The binder covered a surface made mostly of loops on an F5/8 type C domain-containing protein from Plasmodiophoridae, possibly one domain of a longer chain. Every structure and outcome here reflects a computational prediction of the interface rather than a laboratory measurement.

Target sequence: MQSALSAVVRVQVSSVLNRDTASYGKQHLVDRNDQTCWNSDQGLPQSITVTMSRPVDICGVRIVFQGGFVGSRLQAWVKSCGSDTFALEKEFDAEDRNGPQDFLFDVASVERIKIVFTQSSDFFGRITIYHLDILTSTPPTEPA

Starting minibinder, 78 residues: QEEKLEKEAEEAFKDLSKEFEELQEAFKKNPSDDFQKMYKQFEKYFTYYYPELKNDKEKINFLKIMRLQAQELLELIQ

Computed backbone of the complex, before any changes:
């Protein structure tokens, strides 16, 4: 599995803690800086929407949460090439811990991904994410 | 530098510990079921997850969020 972050042209989030986008904003999800993060505001659901510059075959997402502020129930919605709407692909439970977690699903020709967090390990519904990656099985230019 | 981050984490921990003492006193005075649940989660995060963090940057981020949560809990009981 490889990162498709090079194909990401837009990231949107549902909220940012205290509206402090400089400190906690969406750019920190994909900046590959483990010292920065997105912090949502309180309340659920929270969401991330990722838009690709071109359709990409997706095999999952990788999320690095802060233990204590984990989106413990999440849905992967995708909008594929030729579709006008998001379709729910899969629901996952996430572990309440630090470190990367992979959420695997297979969808061809994805233009947009929306991750919806419906539960948090935090009582106030806050979610902290240090890194979001989009996982692709790079199609070989030739068979193995 | 690592020394600057360590000092920042120690200062943030000191600040949160002061707020945690306020929450402990509030918990003794306010036995409502909702506050007890929120306090117990806060206590678990501060005493259990914080010591498991591996580096000062993670500690600083965790403590910043925990301080916001502590302040919100204190406002709920006022």
């Amino acid at each position: 599995m490889q990162s498709a972050l090079s194909a990401v042209v837009r990231v949107q989030v549902s909220s940012v803690l205290n509206r402090d986008t400089a400190s906690y904003g969406k750019q920190h999800l994909v900046d590959r800086n483990d010292q920065t993060c997105w912090n949502s505001d309180q309340g659920l659901p929270q969401s991330i929407t990722v838009t690709m510059s071109r359709p990409v075959d997706i095999c999952g997402v990788r999320i690095v949460f802060q233990g204590g502020f984990v989106g413990s129930r999440l849905q992967a919605w995708v909008k594929s090439c030729g579709s006008d709407t998001f379709a729910l692909e899969k629901e996952f439970d996430a572990e309440d811990r630090n470190g990367p977690q992979d959420f695997l699903f297979d969808v061809a020709s994805v233009e947009r991904i929306k991750i919806v967090f419906t539960q948090s390990s935090d009582f106030f519904g806050r979610i902290t994410i240090y890194h979001l990656d989009i996982l692709t099985s790079t199609p070989p230019t030739e068979p193995a | 530098q690592e020394e600057k981050l360590e000092k920042e984490a120690e200062e943030a921990f000191k600040d949160l510990s002061k707020e945690f003492e306020e929450l402990q006193e509030a918990f003794k005075k306010n036995p409502s079921d909702d506050f007890q649940k929120m306090y117990k989660q806060f206590e678990k995060y501060f005493t259990y997850y914080y010591p498991e963090l591996k580096n000062d940057k993670e500690k600083i981020n965790f403590l910043k969020i925990m301080r916001l949560q502590a302040q919100e809990l204190l406002e709920l009981i006022q």

The binder's helix 2 lay along target Gly68, Asp96 and Ser121 to Phe123. Its helix 3 reached target Leu17, Gln35, Asn39, Gln66, Phe69, Asp122, Phe124 and Arg126. All mutations were in the binder, and each variant was built on and compared with the parent sequence, the best design up to that point.

## Phe62Met

Phe62, in helix 3, rested against target Gln66 and Phe69. Introducing Phe62Met lowered predicted affinity. The variant could not be placed reliably, but a flexible methionine may have been a poor substitute for a flat ring beside target Phe69.

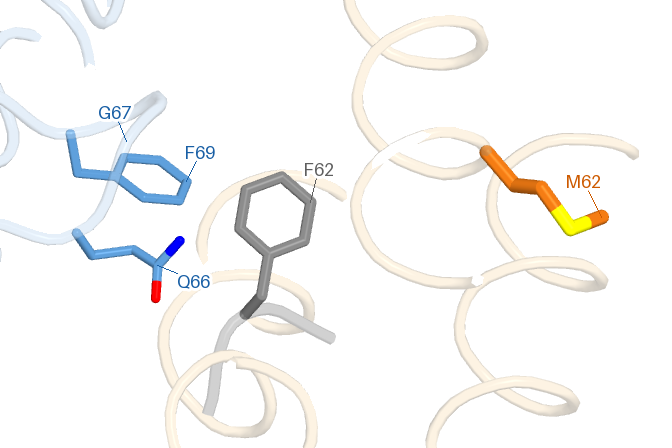
Phe62Met is overlaid on the parent's pose near target Gln66, Gly67 and Phe69, with the old side chain gray, the new one orange and target residues blue. In every panel, a dashed line is a polar contact in that particular model; only those that persist from model to model count as bonds in the text.

## Ile65Met

Ile65, in helix 3, touched target Asn39 and Phe69. The Ile65Met variant's modelled binding outperformed the parent sequence, and it became the new parent. Methionine kept both contacts and added target Leu17 and Arg126, while binder Leu68 also met that arginine. The longer, unbranched chain probably reached more of the surface.

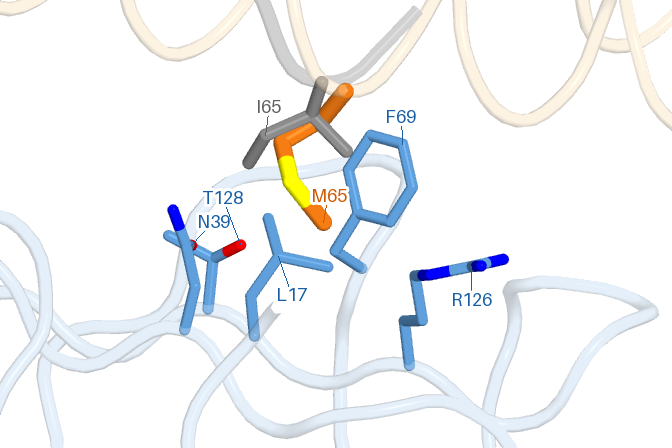
Ile65Met is shown with target Leu17, Asn39, Phe69, Arg126 and Thr128.

## Tyr45Phe + Met66Leu

Tyr45, in helix 2, lay against target Gly68 and hydrogen-bonded to its backbone; Met66, in helix 3, grazed target Phe69. Predicted binding deteriorated sharply. Phe45 kept the contact without the hydrogen bond, and Leu66 settled against target Phe69. Losing the hydroxyl may have mattered, though neither mutation was tested alone.

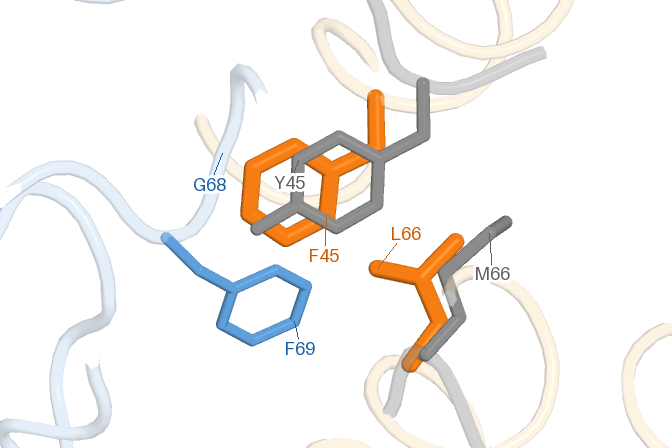
Tyr45Phe + Met66Leu is shown with target Gly68 and Phe69.

## Tyr49Phe + Glu72Asp

Tyr49, in helix 2, covered target Gly67, Gly68, Asp96 and Arg97 and hydrogen-bonded to Asp96. Glu72, in helix 3, touched target Phe124 and formed a salt bridge with Arg126. Introducing the pair greatly raised predicted affinity, and both were carried forward.

Phe49 covered the same residues, lost the Asp96 bonds and gained a backbone hydrogen bond to target Asn98. Asp72 kept the glutamate's contacts. The ring may have seated better without its hydroxyl, or the shorter acid may have held the salt bridge more rigidly; their effects were not separated.

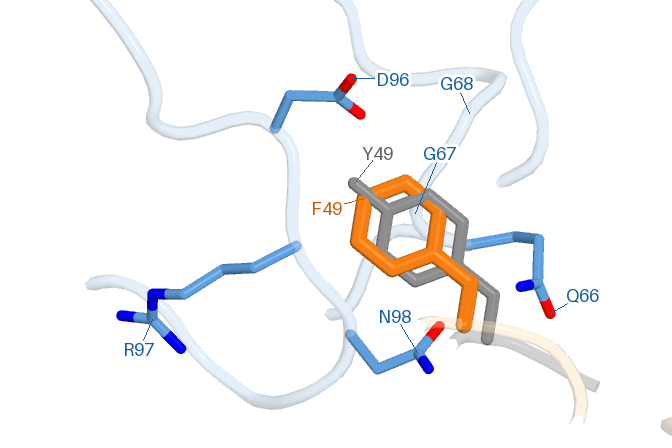
Tyr49Phe is shown with target Gln66 to Gly68 and Asp96 to Asn98.

## Met38Ile + Asp72Leu + Leu76Trp

Met38, in helix 2, touched target Phe123. Asp72 paired with target Arg126 and, like Leu76 further along helix 3, touched target Phe124. This variant's computed binding fell far below the parent's. Ile38 lost steady contact, Leu72 lost the salt bridge, Trp76 moved to target Phe123, and binder Phe49 left target Arg97. Removing the charge pair was one plausible cause among several.

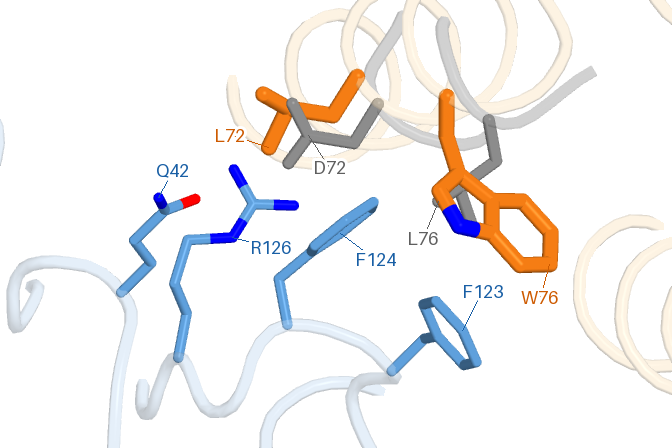
Asp72Leu and Leu76Trp are shown with target Gln42, Phe123, Phe124 and Arg126.

## Leu53Ile

Leu53, in the loop between helices 2 and 3, only brushed target Gln66 and Asn98. Predicted binding deteriorated severely, and no dependable pose emerged. Such light contacts did not explain the loss; the loop's own shape may have depended on leucine.

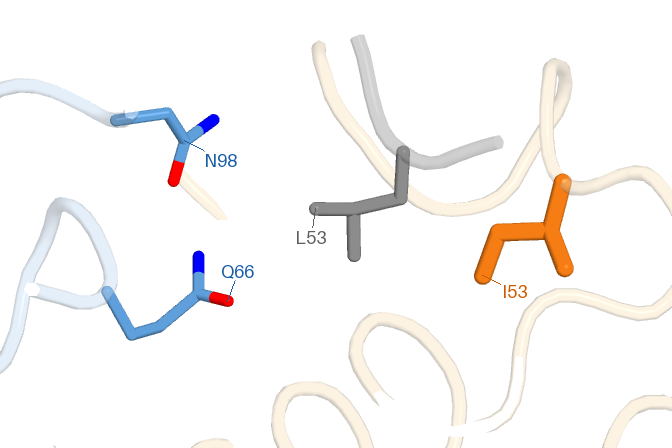
Leu53Ile is overlaid on the parent's pose near target Gln66 and Asn98.

## Lys64Asn

Lys64, in helix 3, made glancing contact with target Tyr24. Introducing Lys64Asn greatly lowered predicted affinity and left the pose uncertain. The contact offered little explanation, although asparagine generally supports helices less well than lysine.

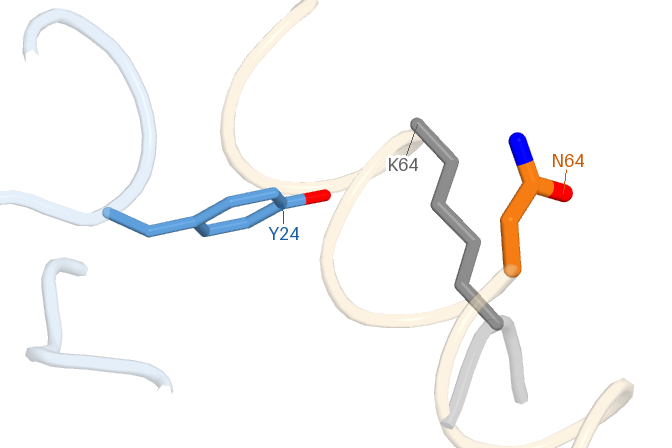
Lys64Asn is shown with target Tyr24.

## Phe49Asp

Phe49 spanned target Gly67, Gly68, Asp96 and Arg97, with a backbone bond to Asn98. The Phe49Asp variant's modelled binding badly underperformed the parent. Aspartate only skimmed target Asn98, and binder Glu52, Phe62 and Leu68 lost contacts too. A small acid probably could not cover the exposed glycine backbone, and target Asp96 may have repelled it.

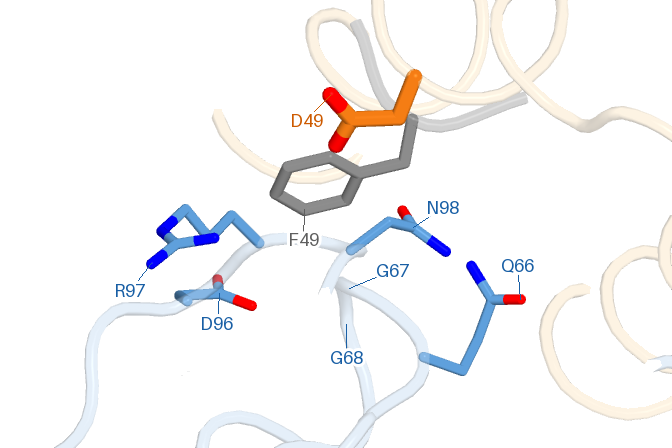
Phe49Asp is shown with target Gln66 to Gly68 and Asp96 to Asn98.

## Glu52Tyr

Glu52, in helix 2, hydrogen-bonded to target Asn98. With tyrosine there, predicted binding worsened greatly and the binder had no reliable placement. The bulky ring presumably could not reproduce the carboxylate's bond.

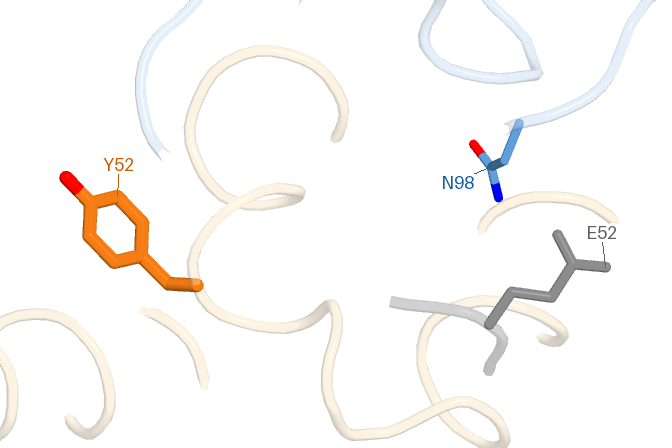
Glu52Tyr is overlaid on the parent's pose near target Asn98.

## Tyr45Arg + Leu53Val + Lys64Val

Tyr45 bonded to the backbone of target Gly68, while Leu53 lightly touched target Gln66 and Asn98, and Lys64 target Tyr24. Introducing all three steeply lowered predicted affinity, with no trustworthy pose. Positions 53 and 64 had each proved sensitive alone, so the loss could not be pinned on arginine.

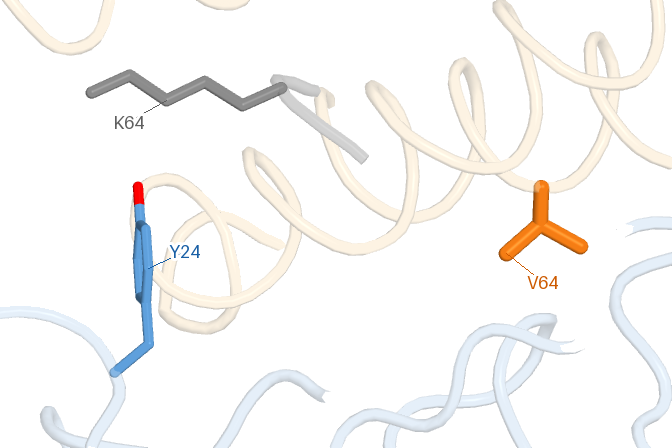
Lys64Val is overlaid on the parent's pose near target Tyr24.

## Tyr45Ile + Glu52Lys + Met66Arg

Tyr45 and Glu52 hydrogen-bonded to target Gly68 and Asn98, respectively, and Met66 grazed target Phe69. The variant's computed binding trailed the parent by a wide margin. Both hydrogen bonds disappeared, though Ile45 still touched target Gly68. Arg66 met target Phe69 as binder Phe62 left it. New contacts from binder Met38 and Gln41 to target Phe124 and Phe123 apparently did not compensate.

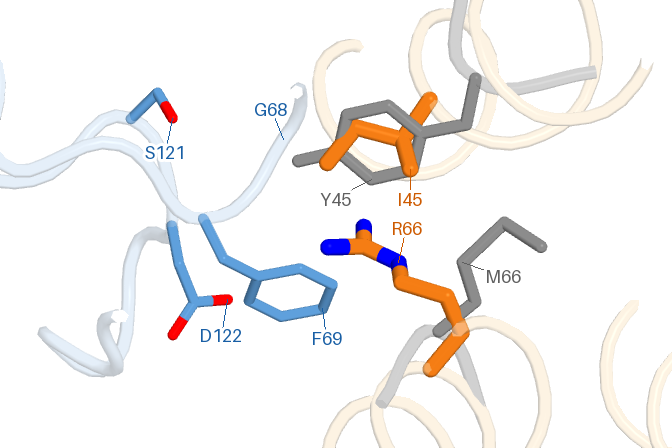
Tyr45Ile and Met66Arg are shown with target Gly68, Phe69, Ser121 and Asp122.

## Leu53Phe

Leu53 sat just within reach of target Gln66 and Asn98. With phenylalanine, predicted binding deteriorated heavily. Yet the ring pressed against both residues, and binder Asn61 gained a hydrogen bond to target Gln66. The contacts did not account for the result, which again suggested a loop shaped around leucine.

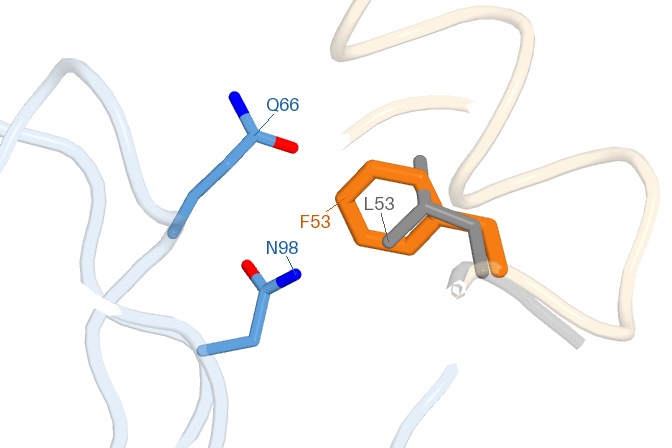
Leu53Phe is shown with target Gln66 and Asn98.

## Glu58Gln

Glu58, in helix 3, lay against target Tyr130. Introducing Glu58Gln raised predicted affinity, and the mutation joined the parent sequence. Glutamine kept that contact and hydrogen-bonded to the backbone of target Asp34, while binder Asn55 also bonded to Asp34. The neutral amide probably helped by supplying a hydrogen-bond donor and removing negative charge near the aspartate.

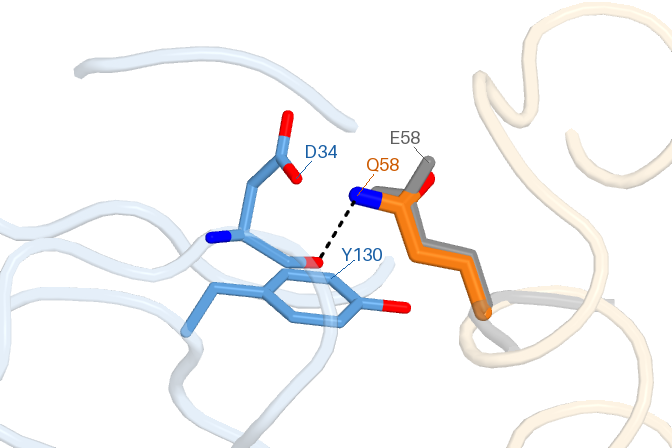
Glu58Gln is shown with target Asp34 and Tyr130.

## Leu53Phe + Asn61Gln

Leu53 brushed target Gln66, Asn98 and Tyr130; Asn61, in helix 3, hydrogen-bonded to target Asn39. This variant's modelled binding underperformed the parent. Phe53 met its three neighbors more fully, and Gln61 touched target Cys37 and bonded to Asn39 and Gln66, but binder Phe49 lost its bond to target Asn98. Given its earlier result, Phe53 was the likelier liability.

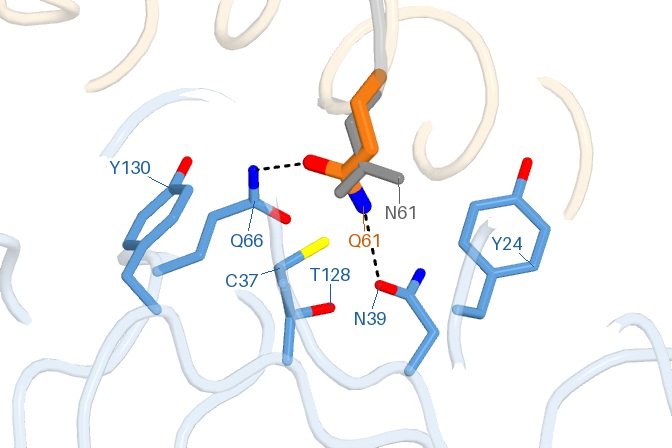
Asn61Gln is shown with target Tyr24, Cys37, Asn39, Gln66, Thr128 and Tyr130.

## Tyr39Leu + Gln41Ile + Gln69Thr

In helix 2, Tyr39 had no lasting target contact and Gln41 skimmed target Asp96 and Ser121. Gln69, in helix 3, bonded to target Asp122 and touched Phe124. Predicted binding held about steady, and the parent was retained. Leu39 and Ile41 made no consistent contacts, while Thr69 preserved both of glutamine's, so little that mattered seemed to have changed.

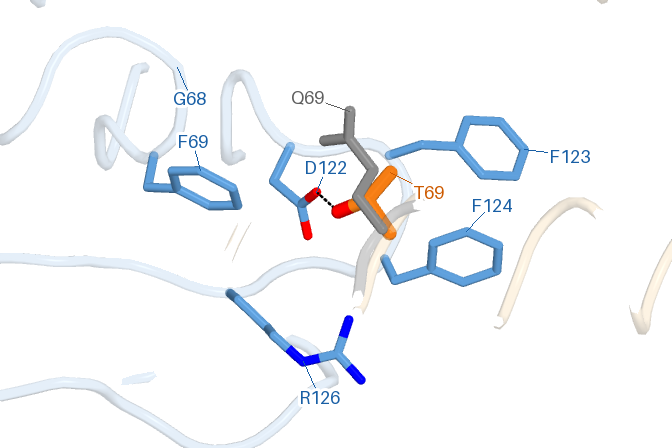
Gln69Thr is shown with target Gly68, Phe69, Asp122 to Phe124 and Arg126.

## Phe42Leu + Tyr45Lys + Gln69Thr

Phe42, in helix 2, had no stable target contact. Tyr45 now only rested on target Gly68, and Gln69 engaged target Asp122 and Phe124. Introducing these mutations raised predicted affinity, and all three were kept.

Leu42 grazed target Phe123, Lys45 hydrogen-bonded to the backbone of target Ser121, and Thr69 kept glutamine's contacts. Binder Gln41 and Met66 gained contact with target Phe123 and Phe69, respectively. Binder Lys44 lost a salt bridge to target Asp96, Phe49 its bond to target Asn98, and Met65 its contact with target Leu17. Helix 2 may have seated better, but no mutation could be credited alone.

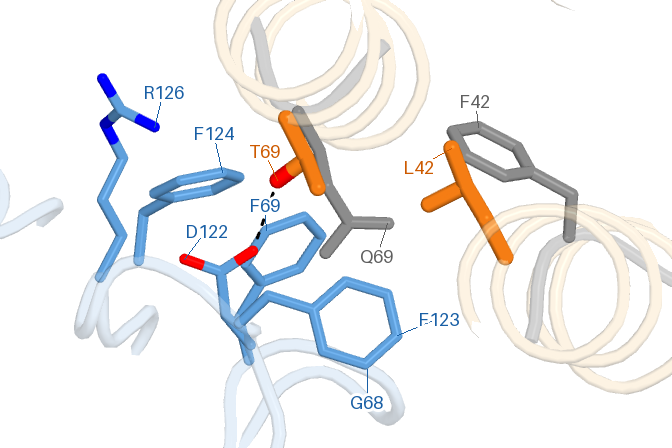
Gln69Thr and Phe42Leu are shown with target Gly68, Phe69, Asp122 to Phe124 and Arg126.

## Glu52Gln + Lys57Pro

Glu52 bonded to target Asn98, and Lys57, early in helix 3, touched target Gln35. The variant's computed binding was far weaker than the parent's. Pro57 kept its contact, but Gln52 lost its bond and the pose shifted. Binder Gln24 and Phe27 replaced Met38 and Gln41 at target Phe123, Lys45 left target Ser121, and binder Glu21 approached the like-charged target Asp96. Either the missing carboxylate or proline's backbone constraint could have been responsible.

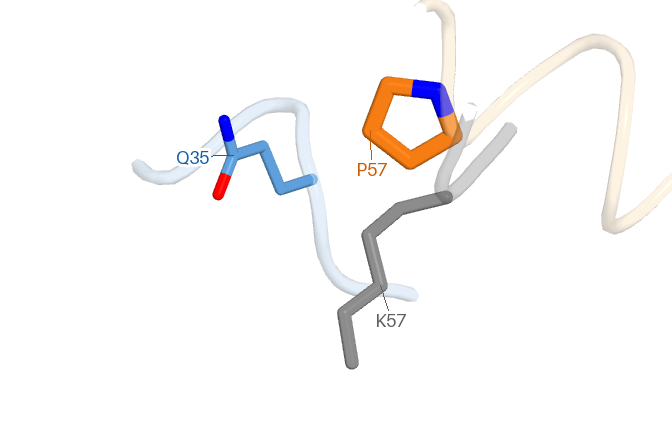
Lys57Pro is shown with target Gln35.

## Gln41Ile

Gln41 lay against target Phe123. With isoleucine, predicted binding was essentially unchanged, and the parent stayed. Ile41 made the same contact, suggesting that the amide was dispensable.

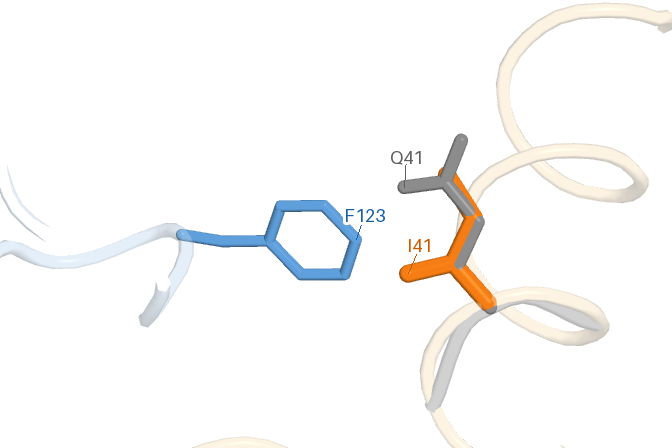
Gln41Ile is shown with target Phe123.

## Asn61Ser + Met65Asn

Asn61 bonded to target Asn39, and Met65 touched target Asn39, Phe69 and Arg126. Introducing the pair left predicted affinity about level, and it was not adopted. Ser61 bonded to target Gln66, while Asn65 bonded to target Asn39, Gln66 and Thr128 and still touched Phe69. Hydrogen bonds apparently offset the lost packing.

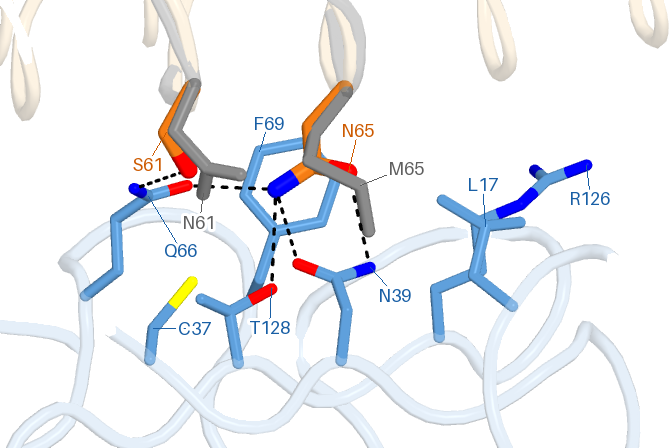
Met65Asn and Asn61Ser are shown with target Leu17, Cys37, Asn39, Gln66, Phe69, Arg126 and Thr128.

## The resulting design

The best design carried Phe42Leu + Tyr45Lys + Tyr49Phe + Glu58Gln + Ile65Met + Gln69Thr + Glu72Asp. Its interface was modelled with confidence, and its predicted binding far exceeded that of the starting design.

Final sequence: QEEKLEKEAEEAFKDLSKEFEELQEAFKKNPSDDFQKMYKQLEKKFTYFYPELKNDKQKINFLKMMRLTAQDLLELIQ

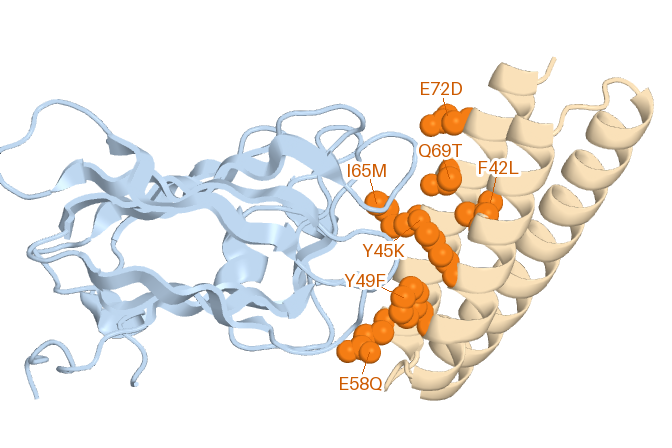
The final complex is shown with the target pale blue, the binder pale orange and side chains that differ from the start as orange spheres.

## What the predictions favored

The predictions favored aromatic rings at binder position 49, over the target's Gly67 and Gly68, and at 62, beside target Phe69. Methionine beat isoleucine at 65, although asparagine paired with Ser61 did about as well. Binder Met38 and Leu76 supplied nonpolar contact with target Phe123 and Phe124.

The preferred polar groups were glutamate at 52 for target Asn98, a neutral amide at 58 for target Asp34, and an acid at 72 for target Arg126. Lysine at 45 reached the backbone of target Ser121, with support only from a combined variant. Glutamine or threonine served at 69, and glutamine or isoleucine at 41.

The predictions argued against an acid at 49 and against replacing Glu52, Leu53, Phe62 or Lys64. Light contact did not make a position safe to change, and extra contacts did not guarantee better predicted binding.